# Shaping a minibinder against a DtxR-type protein

The surface this binder covers lies mostly on helices of a bacterial HTH dtxR-type domain-containing protein, with a neighboring loop and strands at its edge. It combines nonpolar side chains with lysines, arginines and glutamates.

Target sequence: MKKMSVLTQSKEDYLEAILVISLEKKWVRVSDLADYLGVKMSSVATGIRFLAENGLVNHEKYGYIELTREGIRVAKQVYARHKTLYKFLHDFLGLSEPVAWRDACRMEHVLDAKTMKRLLKFLEFIETCPEGEPLWLSNFHSFLKTGKRPEPCLRREK

Starting binder, 63 residues: MSRKERRRIVAEGRRWLAYAIIMFDPLDNAELDRAFDVIDEAESIEELKEYFRRLIERLRAEQ

Predicted starting complex, target first:
Amino acid sequence: MKKMSVLTQSKEDYLEAILVISLEKKWVRVSDLADYLGVKMSSVATGIRFLAENGLVNHEKYGYIELTREGIRVAKQVYARHKTLYKFLHDFLGLSEPVAWRDACRMEHVLDAKTMKRLLKFLEFIETCPEGEPLWLSNFHSFLKTGKRPEPCLRREK
Amino acid sequence: MSRKERRRIVAEGRRWLAYAIIMFDPLDNAELDRAFDVIDEAESIEELKEYFRRLIERLRAEQ
């Protein structure tokens, strides 16, 4: 079965958005998605019809949108990828929450699968360091604040 | 049970499931399938809340 491999970027973003909006609203509407994603209601309505035809959402005319069982599986995958990129941009590169979230979404859709896999391994490697945050990362964060290399970084160790 | 009551239970369960997915990454496929089955088979909102309360408590303990 290969159906999920043909979804467009915007369609995956819709599924993720429904998942996230569901935290705050029991009943999700086309207008909620349009507001969340910053796109026209007509575009959202068309996308939701496509998702409904593909068994990923249920949507009554003029009613509420809900993820199907399969829709939740896809939304979960998209959210997990998005969150991992967000952590890289926000926690390691020091970007603000809104910038990191927005750029994580953009990057997710353009990165080669191998690139994404290597990024995930890199993050895992850093996060599993038995001695905590690596010194080079702390020095990088200091450099972002001051524009200067910290003294431990100024001398190359053998 | 009425069709309206069933939809209310499902909507509530899907909200709890969304919370679990977002807060406790990752939820494996077996746990996801079990959660779907509970949502589909629950006879009351209270049964649903008890299932998700226990699930979330376990997931918190594993973090």

Each round mutates the incumbent, the best design so far, and compares the result with it. All structures are computed predictions, and all outcomes come from evaluating their interfaces, with nothing measured. Mutations always refer to the binder.

## Round 1: I22A

Binder I22, in helix 1, nestles against target L19, V20, L23 and Y79. Shortening it to alanine is predicted to destabilize the complex, so isoleucine stays. The variant has no reliable docking arrangement, plausibly because a methyl group cannot cover this nonpolar patch.

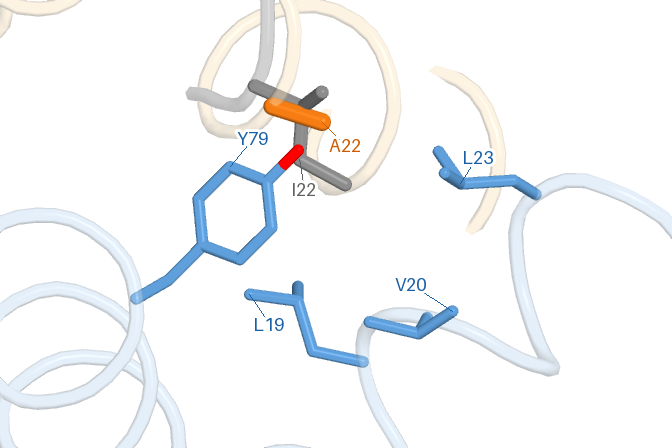
I22A is shown with the old side chain in gray, the new one in orange, and target L19, V20, L23 and Y79 in blue. Here and below, any dashes link polar atoms that lie close in one sampled model; the text counts only contacts that most of the models share.

## Round 2: F36D

In helix 2, binder F36 rests on target R69 and I72. With aspartate here, predicted binding is much weaker, and the mutation is discarded. The binder can no longer be placed with confidence. Although aspartate could in principle pair with arginine, the site probably needs nonpolar bulk.

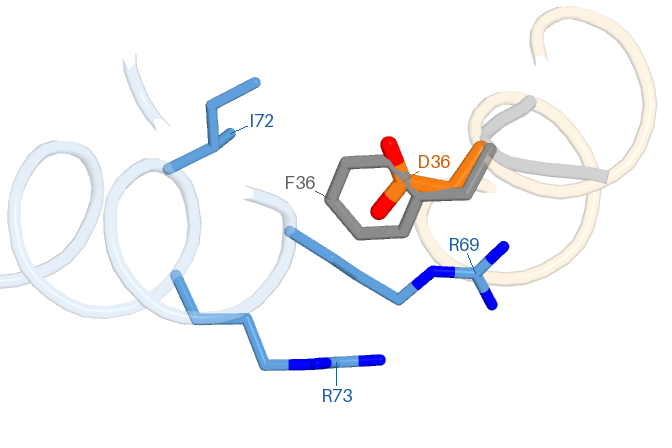
F36D is overlaid on the earlier pose beside target R69, I72 and R73.

## Round 3: A18Y

Tyrosine replaces binder A18, which touches target L19 from helix 1. The mutation is predicted to be tolerated, without displacing the incumbent. The ring reaches target L19, S22 and I72, but binder A11 loses contact with target W27, so gain and loss may cancel.

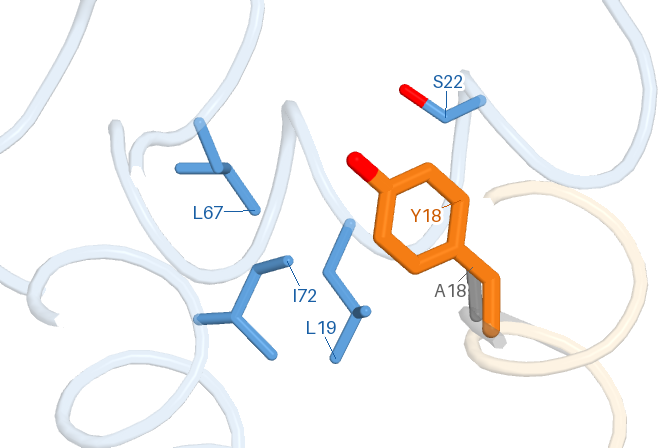
A18Y appears with target L19, S22, L67 and I72.

## Round 4: L27M

Binder loop residue L27, whose backbone hydrogen-bonds to target K76, becomes methionine. The predicted effect is neutral, and leucine is retained. Methionine makes the same bond, which likely depends little on the side chain.

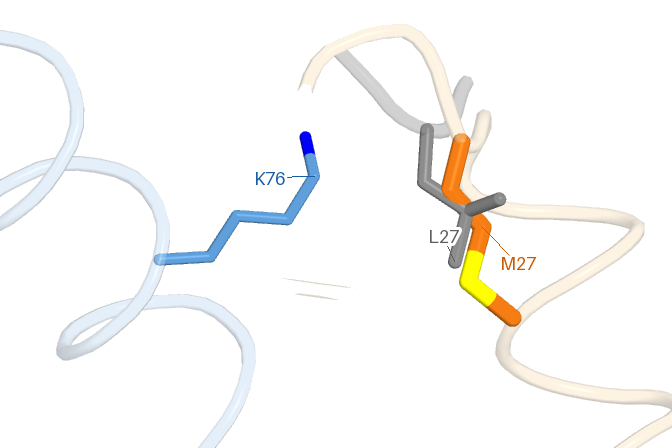
L27M is shown beside target K76.

## Round 5: E12D, R15E and F36M

In helix 1, binder E12 forms a salt bridge with target K26, and binder R15 grazes target S22, L23 and K26. They become aspartate and glutamate, while F36, lying against target R69 and I72, becomes methionine. The modelled interface deteriorates sharply, and the set is dropped. No dependable pose emerges, and the damage cannot be assigned to any one mutation.

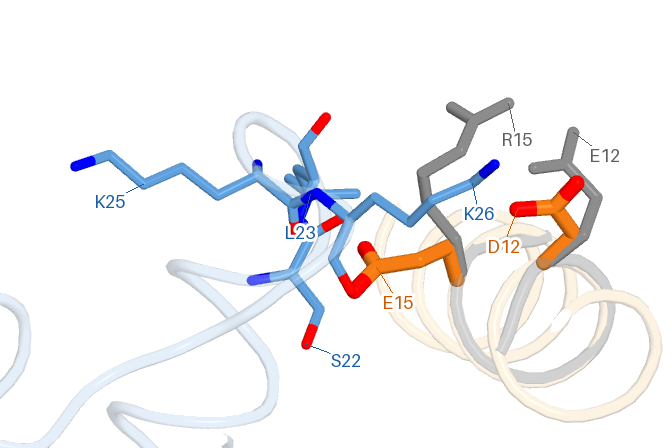
R15E and E12D are overlaid on the earlier pose near target S22, L23, K25 and K26.

## Round 6: I22D

Aspartate takes the place of binder I22 against target L19, V20, L23 and Y79. The predicted effect is negative, and the incumbent stands. The binder's placement becomes uncertain, probably because a carboxylate is costly to strip of water against nonpolar side chains.

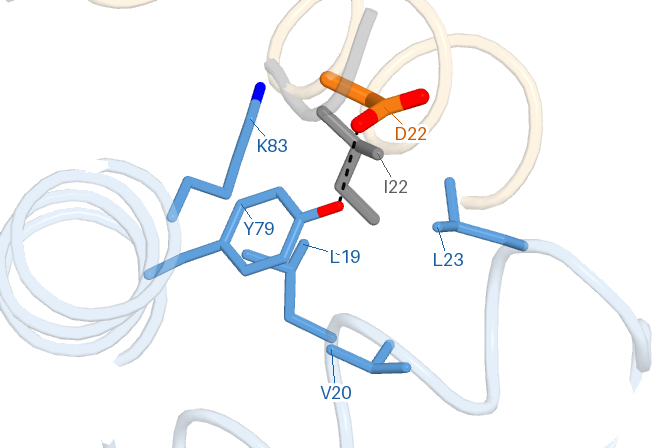
I22D appears among target L19, V20, L23, Y79 and K83.

## Round 7: R8E

Binder R8, in helix 1, only brushes target K26, and glutamate reverses its charge. This is predicted to stabilize the complex, and the variant becomes the incumbent. E8 forms a salt bridge with target K26, so the likely benefit is attraction where like charges previously sat close together.

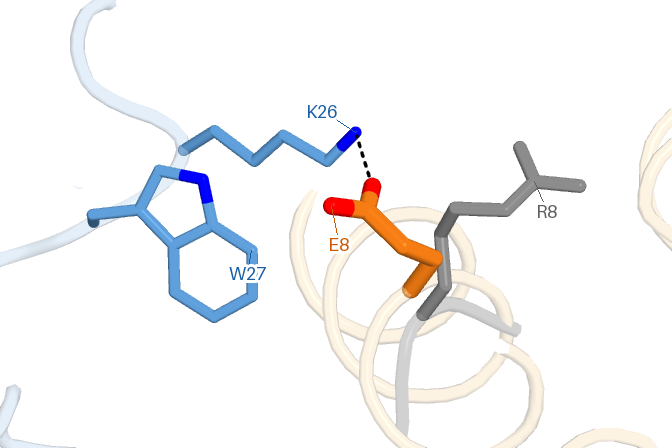
R8E is shown with target K26 and W27.

## Round 8: L32Q

Binder L32, in helix 2, leans on target I72 in the incumbent. Changing it to glutamine is predicted to be damaging, so leucine stays. Q32 instead contacts and hydrogen-bonds to target K76. Elsewhere, binder R15 settles against target K26, and binder A18 leaves target L19. The new polar bond apparently does not repay the lost nonpolar packing.

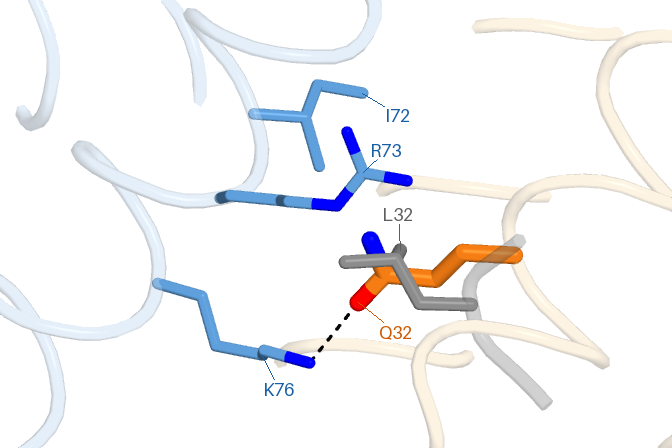
L32Q appears beside target I72, R73 and K76.

## Round 9: R14M, I22F and D33Q

These mutations replace binder R14, which hydrogen-bonds to the backbone of target L67; I22, which covers the patch around target L19 and Y79; and D33, which pairs with target R73. Predicted binding is far weaker, and none is kept. The variant lacks a trustworthy pose. Lost polar contacts or crowding by phenylalanine could each contribute.

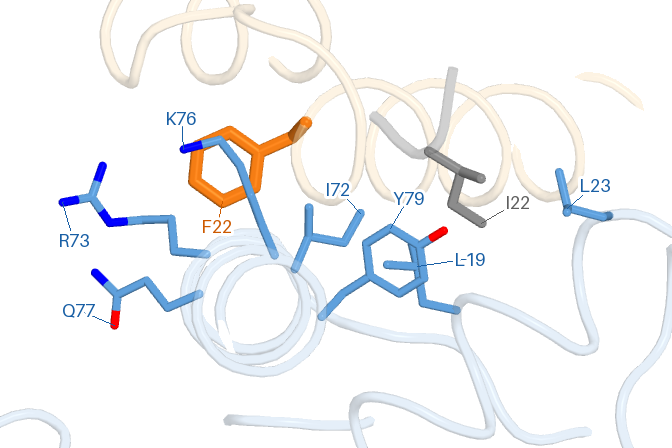
I22F is overlaid on the earlier pose among target residues including L19, L23, K76 and Y79.

## Round 10: F36W

Binder F36, against target R69 and I72, grows to tryptophan. Predicted binding is about the same, and phenylalanine remains. W36 keeps those contacts and adds target T68. Binder E12, I21 and N29 also gain contacts with target K26, I72 and K76, respectively. The site seems to have room for a larger ring, though the contacts do not explain why these additions bring no benefit.

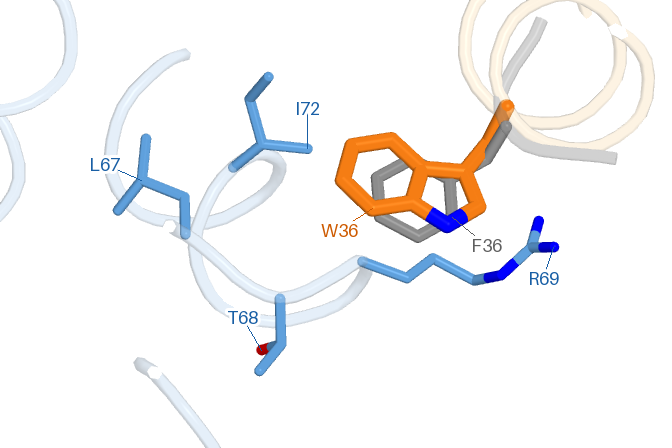
F36W is shown with target L67, T68, R69 and I72.

## Round 11: Y19N

Asparagine replaces binder Y19, a helix 1 residue lying on target L23. The modelled interface deteriorates, so tyrosine is kept. N19 still touches L23, and binder E12 gains a salt bridge with target K26. A small amide presumably covers the leucine less well than an aromatic ring.

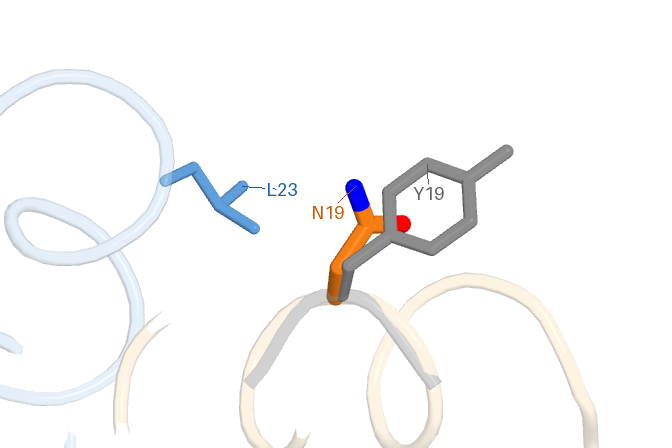
Y19N appears next to target L23.

## Round 12: R15Q

Binder R15, now in only glancing contact with target S22 and L23, becomes glutamine. The mutation is predicted to be advantageous and joins R8E in the incumbent. Q15 hydrogen-bonds to the backbone of target S22 and rests against target K26, while binder E12 gains its salt bridge to that lysine. Removing a positive charge near K26 may help alongside the new hydrogen bond.

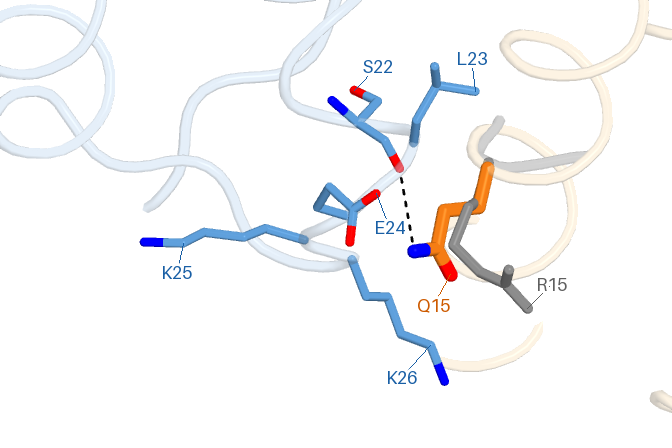
R15Q is shown with target S22, L23, E24, K25 and K26.

## Round 13: Y19N, D33R and F36H

This set alters binder Y19 on target L23, binder D33 opposite target R73, and binder F36 on target R69 and I72. The predicted effect is strongly negative, and the incumbent holds.

The binder adopts a different pose, in which N19 has no persistent partner. R33 lies against target K26 and W27 and pairs with E66. H36 contacts target L23 through K26 and hydrogen-bonds to the backbones of S22 and K25. Placing arginine opposite target R73 may disfavor the original pose, but this round does not isolate that effect.

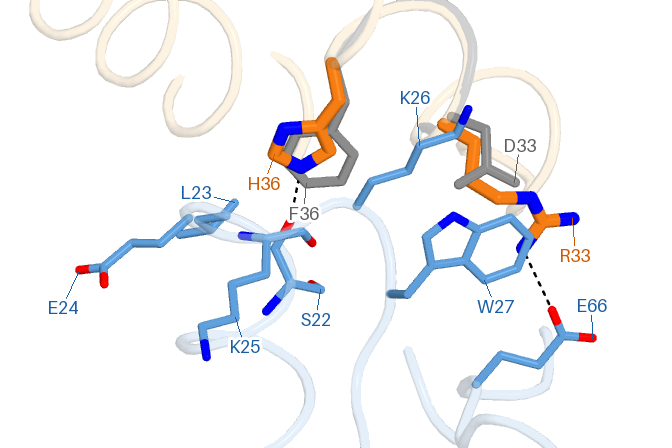
F36H and D33R appear near target S22, K25, K26, W27 and E66, with the old binder overlaid on the new pose.

## Round 14: D40H

Binder D40, in helix 2, forms a salt bridge with target R69. Histidine leaves predicted binding essentially unchanged and is not adopted. H40 makes no lasting contact, but binder D33 gains a salt bridge and a backbone hydrogen bond with R69, which may compensate. Binder R14 also meets target E66.

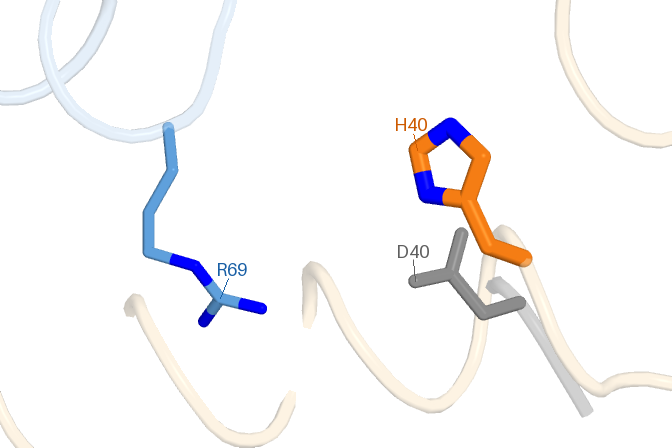
D40H is shown beside target R69.

## Round 15: I22S

Serine replaces binder I22 on target L19, V20, L23 and Y79. Predicted binding is weaker, and the mutation is rejected. The serine keeps L23 and Y79 but loses L19 and V20. New backbone hydrogen bonds, from it to target K83 and from binder D33 to target R69, seem unable to offset the reduced nonpolar coverage.

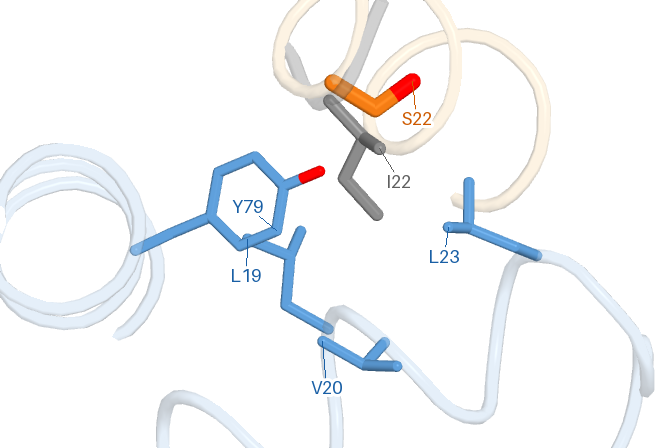
I22S appears with target L19, V20, L23 and Y79.

## Round 16: F36E

Binder F36 gives up its place on target R69 and I72 to glutamate. This is predicted to destabilize the complex severely, and the incumbent is unchanged. As with aspartate, no convincing pose results, suggesting that extra length does not make an acid fit this site.

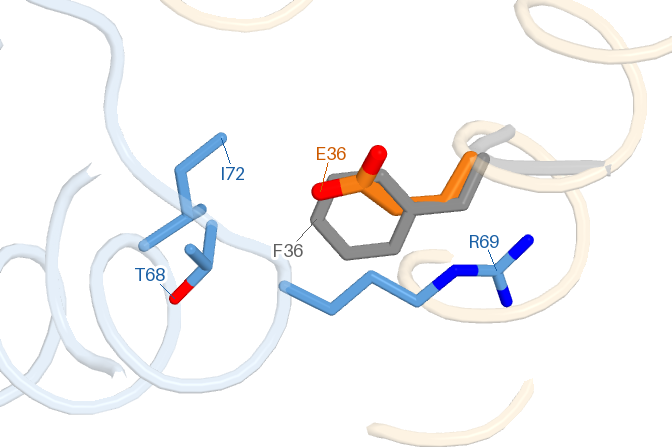
F36E is overlaid on the earlier pose beside target T68, R69 and I72.

## Round 17: A18N

Binder A18, touching target L19, becomes asparagine. The mutation is predicted to be damaging, so alanine stays. N18 keeps that contact and adds a hydrogen bond to target S22. Since tyrosine is tolerated, size is an unlikely cause; partly burying a polar amide may cost more than the bond returns.

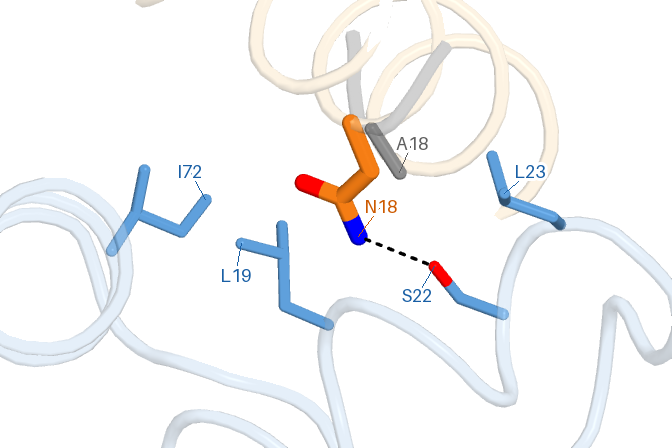
A18N is shown among target L19, S22, L23 and I72.

## Round 18: R14L, Q15S and I22V

Binder R14 and Q15 hydrogen-bond to the target backbone at L67 and S22, respectively, and Q15 also touches target K26. Both are shortened, as is I22 on its nonpolar patch. The modelled interface deteriorates, and the set is discarded.

L14 rests on target E66, S15 only skims target S22 and K26, and V22 loses target V20. Binder N29 and D33 gain polar contacts with target R73 and R69, respectively. The missing backbone bonds and thinner packing probably outweigh these, although their shares are unknown.

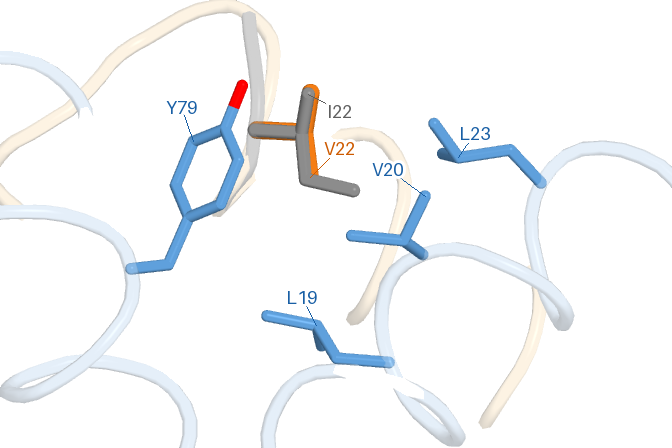
I22V appears with target L19, V20, L23 and Y79.

## Round 19: V10T, W16L and F36M

In helix 1, binder V10 scarcely reaches target E66, and W16 has no regular target partner. They become threonine and leucine, while F36, on target R69 and I72, becomes methionine. The modelled interface improves, and this variant becomes the incumbent.

T10 remains marginal, L16 has no stable contact, and M36 keeps the partners of phenylalanine. Binder R14 gains packing against target I72. These small differences do not clearly explain the gain, and no single mutation can be credited. F36M also appears in round 5, which shows that a rejected set need not rule out each of its members.

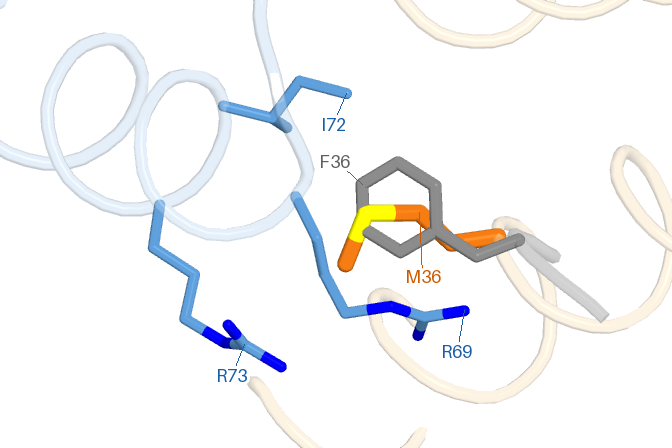
F36M is shown beside target R69, I72 and R73.

## The resulting design: R8E, V10T, R15Q, W16L and F36M

The round 19 variant is the best overall, with a confidently modelled interface and much stronger predicted binding than the starting design.

Final sequence: MSRKERREITAEGRQLLAYAIIMFDPLDNAELDRAMDVIDEAESIEELKEYFRRLIERLRAEQ

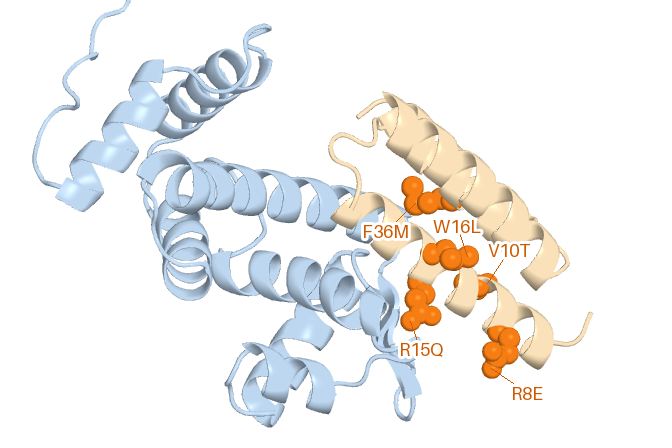
The final complex shows the target in pale blue and the binder in pale orange, with side chains that differ from the start as orange spheres.

## What this target wants from a binder

The predictions favor nonpolar anchors on both binding helices. Isoleucine at binder position 22 covers target L19, V20, L23 and Y79, where small or polar replacements fare worse. Position 36 suits phenylalanine, tryptophan or, in the final combination, methionine against target R69 and I72. Binder Y19 and L32 add packing that amides replace poorly.

Around these anchors, the predictions favor complementary polar groups. Binder E8 and E12 face target K26, while Q15 and R14 reach the target backbone, although R14 is never mutated alone. In helix 2, D33, D37 and D40 meet target R73 and R69, with D40 apparently replaceable.

The predictions argue against acids at positions 22 and 36, arginine at positions 8 and 15 near target K26, and asparagine at position 18. On this surface, they favor preserving nonpolar packing over trading it for a new hydrogen bond.